The starting design is a 91-residue minibinder that sits against a RidA family protein from Actinomycetes, laying its first strand along a strand of the target and resting its helices on the neighbouring surface. All the structures and outcomes here are computed predictions, with no binding measured.

Target: MERQIVRTASRYEVSESFVRALAIDDLILVSNTSGRDYDKQEMSSTVEGQTNQALDNISRSLEALGSSLEDVVRRVVTIPDPANAVEVMRIVGERFTNANATNTVICSPLGGPEYHVEIEVTAYRGIRDADTTTVQI

Starting design: NTLYEALLASLSPEALEAHRKIRAAIAKYEPAEYVVSFDDDEEEDENGKKIYKVKARIRNAETDEKEEIFGEDVLLSESDVNALFKMFGGV

In silico complex, binder last:
Amino acid sequence: MERQIVRTASRYEVSESFVRALAIDDLILVSNTSGRDYDKQEMSSTVEGQTNQALDNISRSLEALGSSLEDVVRRVVTIPDPANAVEVMRIVGERFTNANATNTVICSPLGGPEYHVEIEVTAYRGIRDADTTTVQI
Amino acid sequence: NTLYEALLASLSPEALEAHRKIRAAIAKYEPAEYVVSFDDDEEEDENGKKIYKVKARIRNAETDEKEEIFGEDVLLSESDVNALFKMFGGV
Repeated sequence: MERQIVRTASRYEVSESFVRALAIDDLILVSNTSGRDYDKQEMSSTVEGQTNQALDNISRSLEALGSSLEDVVRRVVTIPDPANAVEVMRIVGERFTNANATNTVICSPLGGPEYHVEIEVTAYRGIRDADTTTVQI
Repeated sequence: NTLYEALLASLSPEALEAHRKIRAAIAKYEPAEYVVSFDDDEEEDENGKKIYKVKARIRNAETDEKEEIFGEDVLLSESDVNALFKMFGGV
């Protein structure tokens, strides 16, 4: 059994004692992720900008572990303003094409009024290549 | 009692004033798309305790025009910086 850890320069990983992502063998957990652009140290004021950036941040963490968004098996999407849910979930749907992930949407406050979304994912490295059986009900 | 309200209540007077200045800057930019960014430098006070010199900028995302939000140096404790940055998209 092997454990891999992804860390960033985030001050909160130290102060709140968490890691950006954790792999236990092929099971990958990614911490709840905002739409902050780590390279520019900025967060877009728009729903679309934050949603895409949050997914880019998650993708970056998965890629560091040899995985990708297509390996995501579960996502939890937190949206403080329910009026934005349709737009957020449209973008999420487009970014997760063929990932076959399970989904939860939560409407709850985040760190402040500028936050439009945070996304948490679980991935299984290599699952995108697994044989898939679909049962229609 | 949101996380935002709890963070706000935790701020020292100096951090609360910094928060007010950031809110005022945002209000001037709306409805234009904007970006707020932060920078901080670690220093020590006279007792050897960590303090942080904080800068904040607001940028028009369409034109790339930028404005410094603080006209003077802002010196904050570590707990104030952590709270303030989280309110505006801390990582």

In the strand pairing, the binder's Tyr34 makes backbone hydrogen bonds with the target's Ser45. Nearby, the binder's Asp40 and Arg59 form salt bridges with the target's Arg11 and Glu42, respectively. The binder's third helix lies against the target's Arg11, Tyr12 and Glu16, while its first two helices meet the target loop running from Pro109 to Tyr115. Every mutation below is in the binder.

The first variant puts asparagine in place of Ser37 and tryptophan in place of Met87. Predicted affinity decreases sharply, and no reliable binding arrangement emerges. Both original residues only graze the target, Ser37 near its Gln41 and Glu42, and Met87 near its Gly111 loop. Larger side chains may not fit there, but either mutation could be responsible.

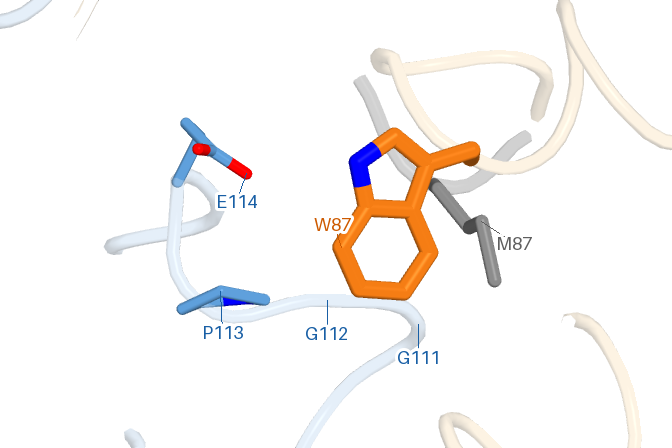
Tryptophan in place of Met87 beside the target's Gly111 to Glu114, with the old side chain gray, the new one orange and target residues blue. Only one of the repeated predictions is pictured each time, with dashes for its possible hydrogen bonds; only those that persist from model to model count as bonds in the text.

With tyrosine in place of Arg59 and proline in place of Gly71, the modelled interface improves. Tyr59 exchanges the salt bridge to the target's Glu42 for a hydrogen bond. Pro71 makes no lasting target contact, though proline can stiffen a loop. Elsewhere, the binder's Val36 now pairs with the backbone of the target's Met43, and its Ile26 rests against the target's Glu114. The credit cannot be divided, and both mutations are carried forward in the best design so far.

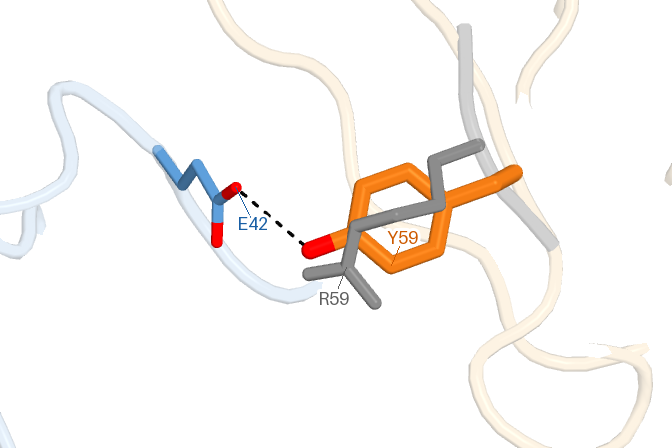
Tyrosine in place of Arg59, with the target's Glu42.

Next come arginine in place of Tyr4, phenylalanine in place of Tyr34, aspartate in place of Asn82 and tyrosine in place of Lys86. The modelled interface deteriorates greatly. Arg4 still touches the target's Pro113 but no longer covers its Gly111 and Gly112, a flat patch well suited to a ring. Tyr86 gives up the salt bridge to the target's Glu16. Phe34 keeps the old contacts, and Asp82 even gains a salt bridge to the target's Arg11, so a new charge pair does not guarantee a better design.

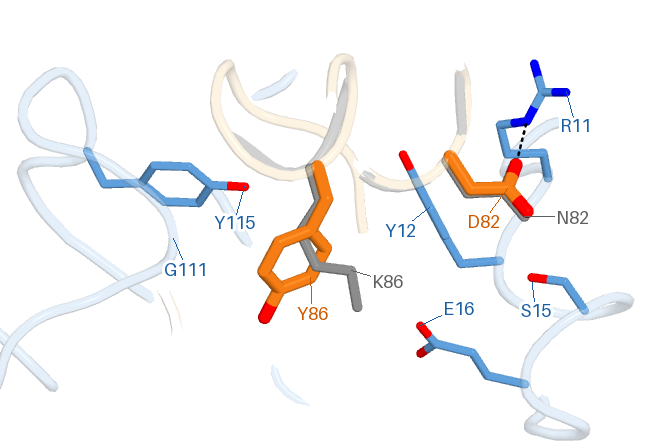
Tyrosine in place of Lys86 and aspartate in place of Asn82, with the target's Arg11, Tyr12, Glu16 and Tyr115.

Another variant has arginine in place of Glu33, methionine in place of Val36, valine in place of Asn82 and proline in place of Lys86. Predicted affinity decreases. Positions 33 and 36 keep their contacts, but Val82 loses the hydrogen bonds to the target's Arg11 and Tyr12, and Pro86 lets go of the target's Tyr12 and Glu16. Proline also tends to disrupt helices, making the third helix the likelier source of trouble.

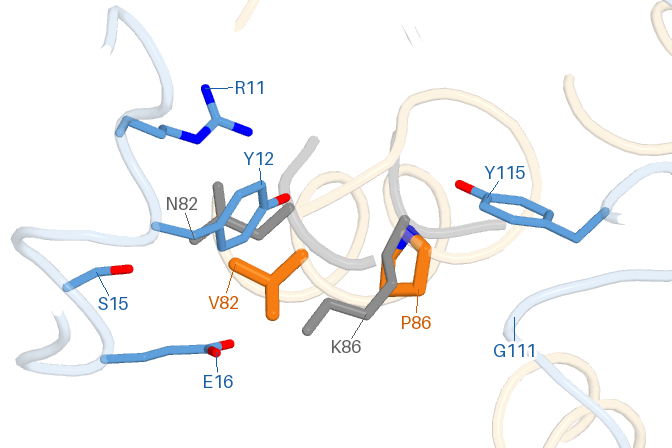
Proline in place of Lys86 and valine in place of Asn82, with the target's Arg11, Tyr12, Glu16 and Tyr115.

Arginine in place of Lys86, on its own, leaves predicted affinity essentially unchanged. Both side chains are long and positive, and both lie along the target's Tyr12 and reach its Glu16. Lysine stays for now.

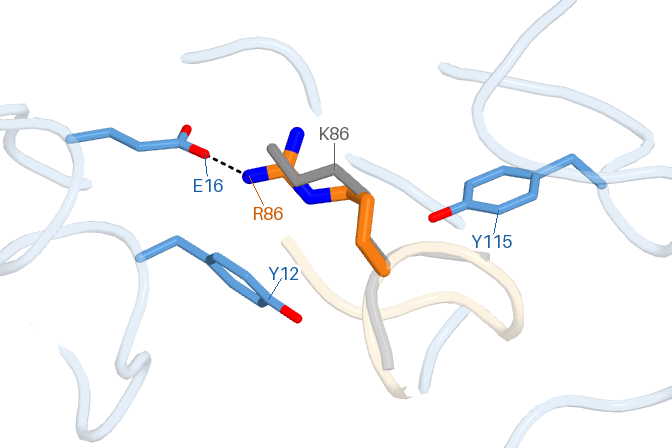
Arginine in place of Lys86, with the target's Tyr12, Glu16 and Tyr115.

With glutamate in place of Phe38 and leucine in place of Gly90, predicted affinity decreases steeply. Glu38 finds a salt bridge to the target's Arg11, and Leu90 leans on the target's Arg36, which glycine scarcely reached. However, the backbone pairing of position 38 with the target's Gln41 disappears, and the target's Ser45 pairs with the binder's Ala32 instead of Tyr34. This rearrangement of the strand probably outweighs the new contacts.

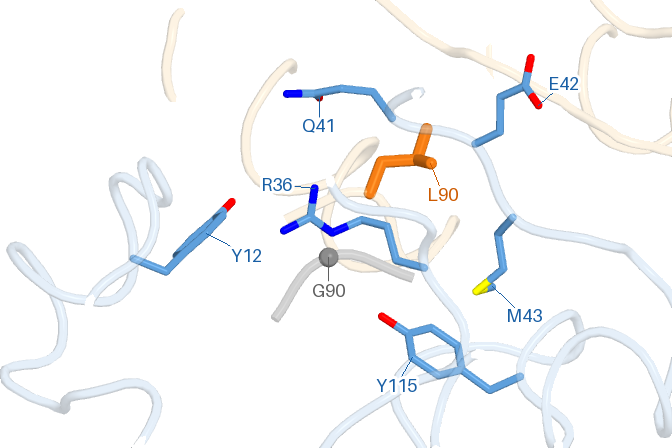
Leucine in place of Gly90, with the target's Tyr12, Arg36 and Tyr115.

A variant with threonine in place of Glu33 and tyrosine in place of Ser37 follows. The modelled interface deteriorates severely, leaving no trustworthy placement of the binder. Glu33 had rested on the target's Thr46, and Ser37 had lain close to its Lys40 to Glu42. This second enlargement of position 37 suggests limited room, although it again comes with another mutation.

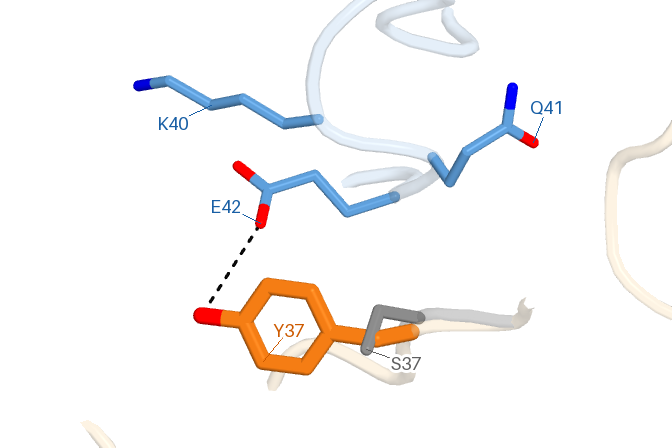
Tyrosine in place of Ser37, with the target's Lys40, Gln41 and Glu42.

Leucine in place of Val36 increases predicted affinity. Both residues pair with the backbone of the target's Met43, so the contacts do not explain the gain. Leucine may settle the strand more favourably against its surroundings. It becomes part of the best design so far.

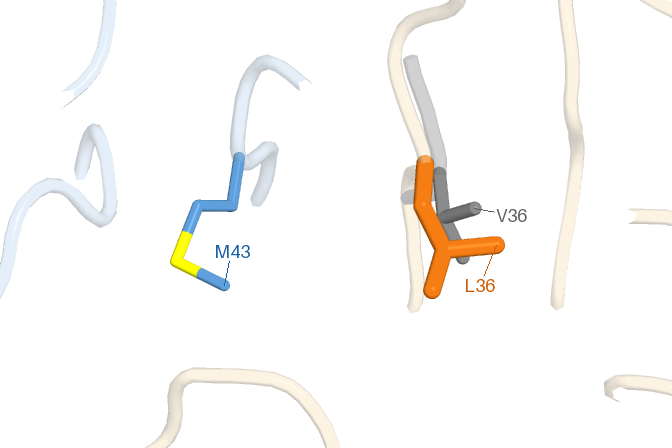
Leucine in place of Val36, with the target's Met43.

Combining proline in place of Glu33 with arginine in place of Lys86 leaves the modelled interface about as good as before. Pro33 still rests on the target's Thr46, so that contact appears not to need a charge, and Arg86 does what lysine did. The binder's terminal Val91 shifts its hydrogen bonding from the target's Ser10 to Ser34 and Tyr38. Neither mutation is kept.

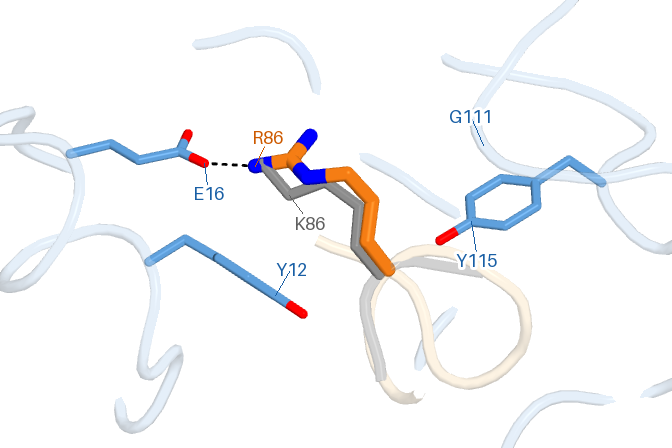
Arginine in place of Lys86, with the target's Tyr12, Glu16, Gly111 and Tyr115.

With arginine in place of Tyr59 and arginine in place of Lys86, predicted affinity holds steady, and the best design so far stands. Arg59 restores the salt bridge to the target's Glu42, replacing tyrosine's hydrogen bond and packing, while Arg86 preserves its contacts. Either partner for that glutamate seems acceptable, which cautions against crediting the earlier gain to Tyr59 alone.

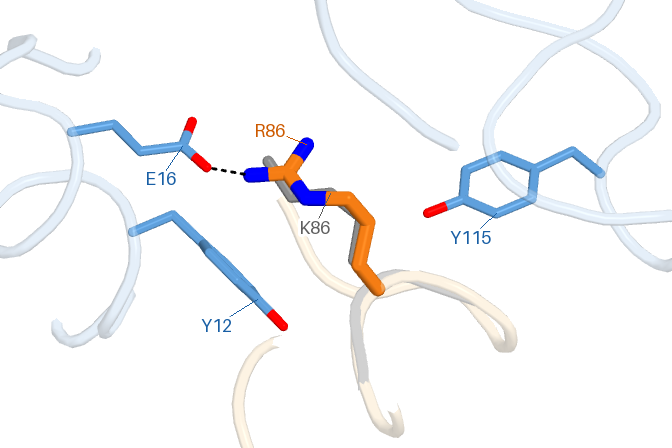
Arginine in place of Lys86, with the target's Tyr12, Glu16 and Tyr115.

Phenylalanine in place of Leu3 makes no appreciable difference to predicted affinity and is not retained. The ring settles on the target's Gly111, which leucine only brushed, but the binder's Thr2 comes off the target's Pro109 and some hydrogen bonds at the binder's C-terminus are lost. The gains and losses may cancel.

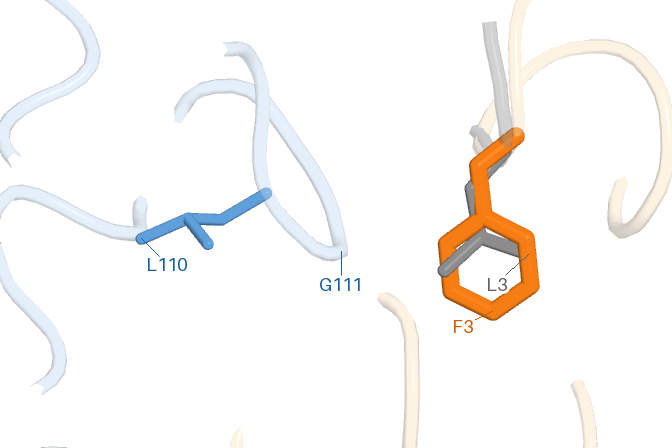
Phenylalanine in place of Leu3, with the target's Leu110 and Gly111.

Glutamate in place of Asp40 leaves the modelled interface much the same. The longer acid still forms a salt bridge with the target's Arg11, suggesting that charge matters more than exact reach. Aspartate remains for now.

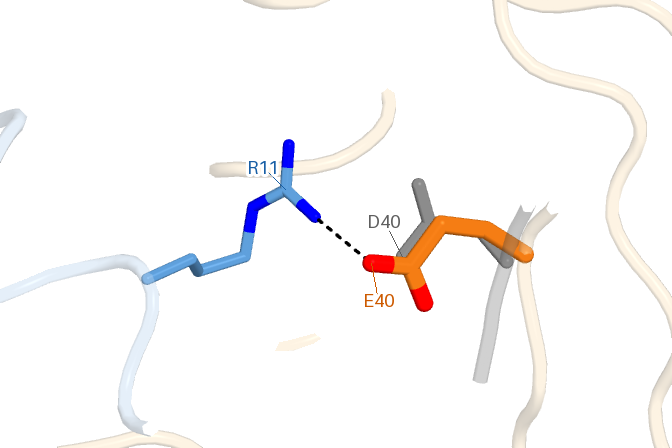
Glutamate in place of Asp40, with the target's Arg11.

The next variant carries glycine in place of Val35, arginine in place of Tyr59, tyrosine in place of Lys86 and isoleucine in place of Val91. Predicted affinity is about level, and none is adopted. Gly35 loses its packing against the target's Glu42, while Arg59 forms a salt bridge with that residue. Tyr86 forfeits the bridge to the target's Glu16, but Ile91 adds packing on the target's Tyr12 and Tyr115. Nonpolar contact may be compensating for the losses.

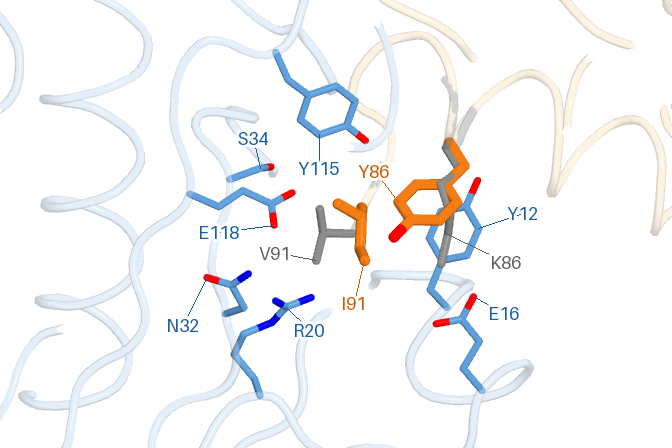
Isoleucine in place of Val91 and tyrosine in place of Lys86, with the target's Tyr12, Glu16, Arg20 and Tyr115.

With valine in place of Leu36, asparagine in place of Ser37, histidine in place of Lys66 and methionine in place of Phe85, the modelled interface deteriorates markedly. Val36 keeps its backbone pairing but undoes an earlier gain. Ser37 had come to hydrogen-bond with the backbone of the target's Gln41, and asparagine bonds to the target's Lys40 instead. His66 loses a salt bridge to the target's Glu42, and Met85 hardly reaches the target's Arg11, where the ring had rested. Any of these could contribute.

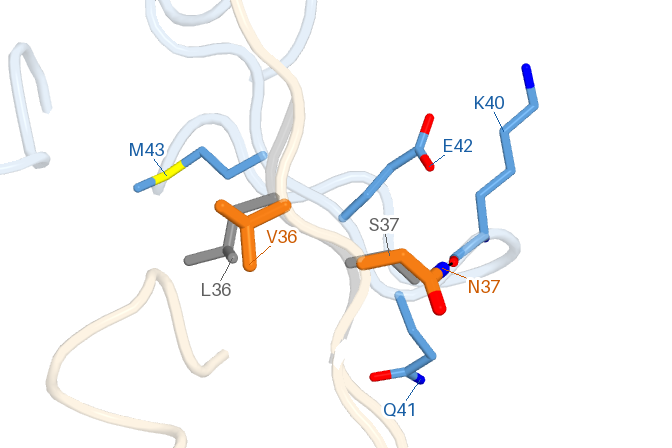
Asparagine in place of Ser37 and valine in place of Leu36, with the target's Lys40 to Met43.

Tyrosine in place of Leu3, leucine in place of Glu33, methionine in place of Tyr52 and isoleucine in place of Asn82 together bring a large decrease in predicted affinity. Leu33 leaves the target's Thr46 for its Val6, Thr8 and Arg60, which suggests that the whole binder has moved. Positions 3, 52 and 82 make no stable target contact. Of these, only Asn82 had been well engaged, and isoleucine's side chain cannot replace its hydrogen bonding.

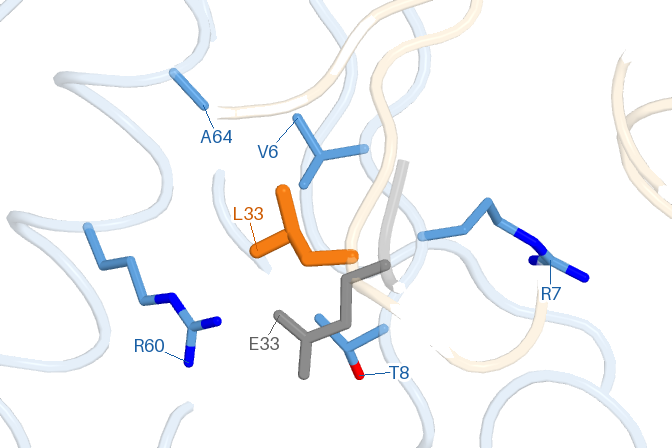
Leucine in place of Glu33, with the old binder overlaid on the new pose beside the target's Val6, Thr8 and Arg60.

A further variant has leucine in place of Phe38, glutamate in place of Asp40, glycine in place of Asp64 and arginine in place of Lys86. Predicted affinity increases. Leu38 keeps the backbone pairing with the target's Gln41 and adds a backbone hydrogen bond to the target's Arg36. Glu40 and Arg86 preserve their salt bridges, and position 64 stays clear of the target. The binder's Val91 also gains contacts with the target's Tyr12, Ser34 and Tyr38. Since Glu40 and Arg86 were each neutral alone, Leu38 or Gly64 may matter more, but neither is isolated. All four enter the best design so far.

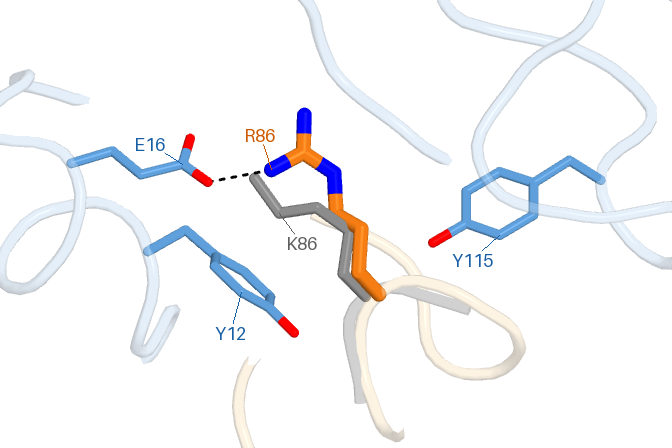
Arginine in place of Lys86, with the target's Tyr12, Glu16 and Tyr115.

With methionine in place of Glu40 and arginine in place of Tyr52, predicted affinity decreases substantially. Uncharged Met40 cannot form the salt bridge to the target's Arg11. Arg52 makes no lasting contact and puts a positive charge where tyrosine had skirted that same arginine. Both changes plausibly make the binder less welcoming to it.

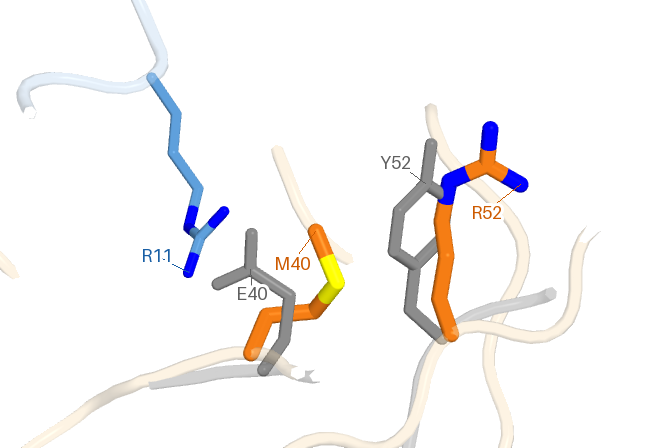
Methionine in place of Glu40 and arginine in place of Tyr52, with the target's Arg11.

Valine in place of Ile26 together with alanine in place of Val91 makes the modelled interface deteriorate. Val26 falls short of the target's Glu114. Ala91 keeps a backbone hydrogen bond to the target's Tyr38, but loses those to its Arg20 and Ser34, along with the packing on its Tyr12. The smaller side chains probably leave gaps.

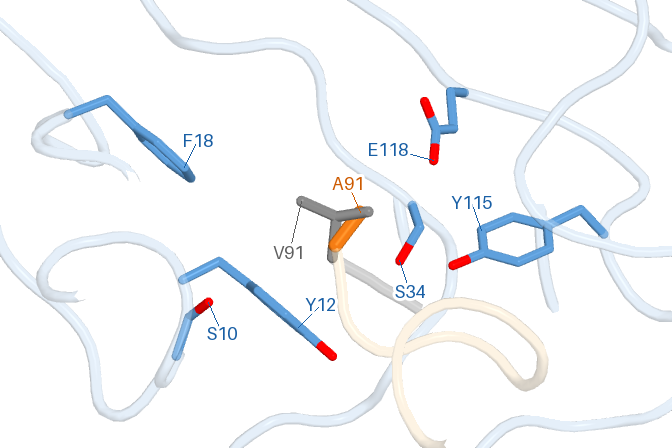
Alanine in place of Val91, with the target's Tyr12, Phe18, Ser34 and Tyr115.

With valine in place of Leu36 and tyrosine in place of Arg86, predicted affinity decreases. Val36 still pairs with the target's Met43, though the binder's Leu38 loses its bond to the target's Arg36. Tyr86 touches the target's Tyr12 and Gly111 but gives up the salt bridge to its Glu16. Tyrosine was tolerated here in one earlier combination, so the loss of Leu36 may account for much of the decline.

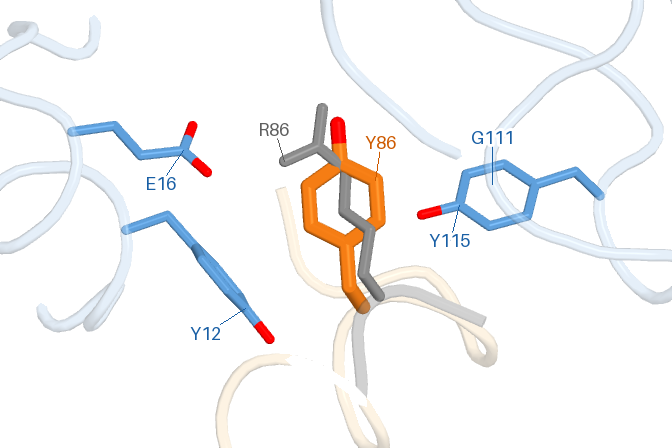
Tyrosine in place of Arg86, with the target's Tyr12, Glu16, Gly111 and Tyr115.

The best design overall carries Leu36, Leu38, Glu40, Tyr59, Gly64, Pro71 and Arg86. Its interface is modelled with confidence, and its predicted affinity is far higher than that of the starting design.

Final design: NTLYEALLASLSPEALEAHRKIRAAIAKYEPAEYVLSLDEDEEEDENGKKIYKVKARIYNAETGEKEEIFPEDVLLSESDVNALFRMFGGV

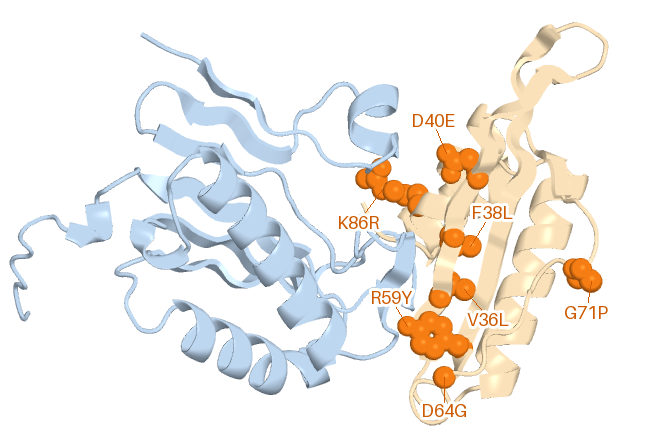
The final complex, with the target pale blue, the binder pale orange and the side chains that differ from the start as orange spheres.

Against this target, the predictions favour a binder strand that pairs along the target's Gln41, Met43 and Ser45. On that strand they favour leucine at 36, the only gain traced to a single mutation, a small serine at 37, a nonpolar residue such as leucine at 38, and either acid at 40 to meet the target's Arg11. The target's Glu42 accepts tyrosine or arginine at binder position 59, with Lys66 alongside.

On the binder's third helix, the favoured residues are asparagine at 82, bonding to the target's Arg11 and Tyr12, and lysine or arginine at 86, reaching the target's Glu16. The binder's Tyr4 and Ile26 cover the target's loop from Gly111 to Glu114, and valine or isoleucine at 91 packs against the target's Tyr12.

The predictions argue against enlarging binder positions 37, 87 or 90, shrinking 26 or 91, removing the acid at 40, replacing Asn82 or placing proline at 86, though these warnings all come from combined mutations. New side-chain contacts appear to be worth little when they come at the cost of the backbone pairing.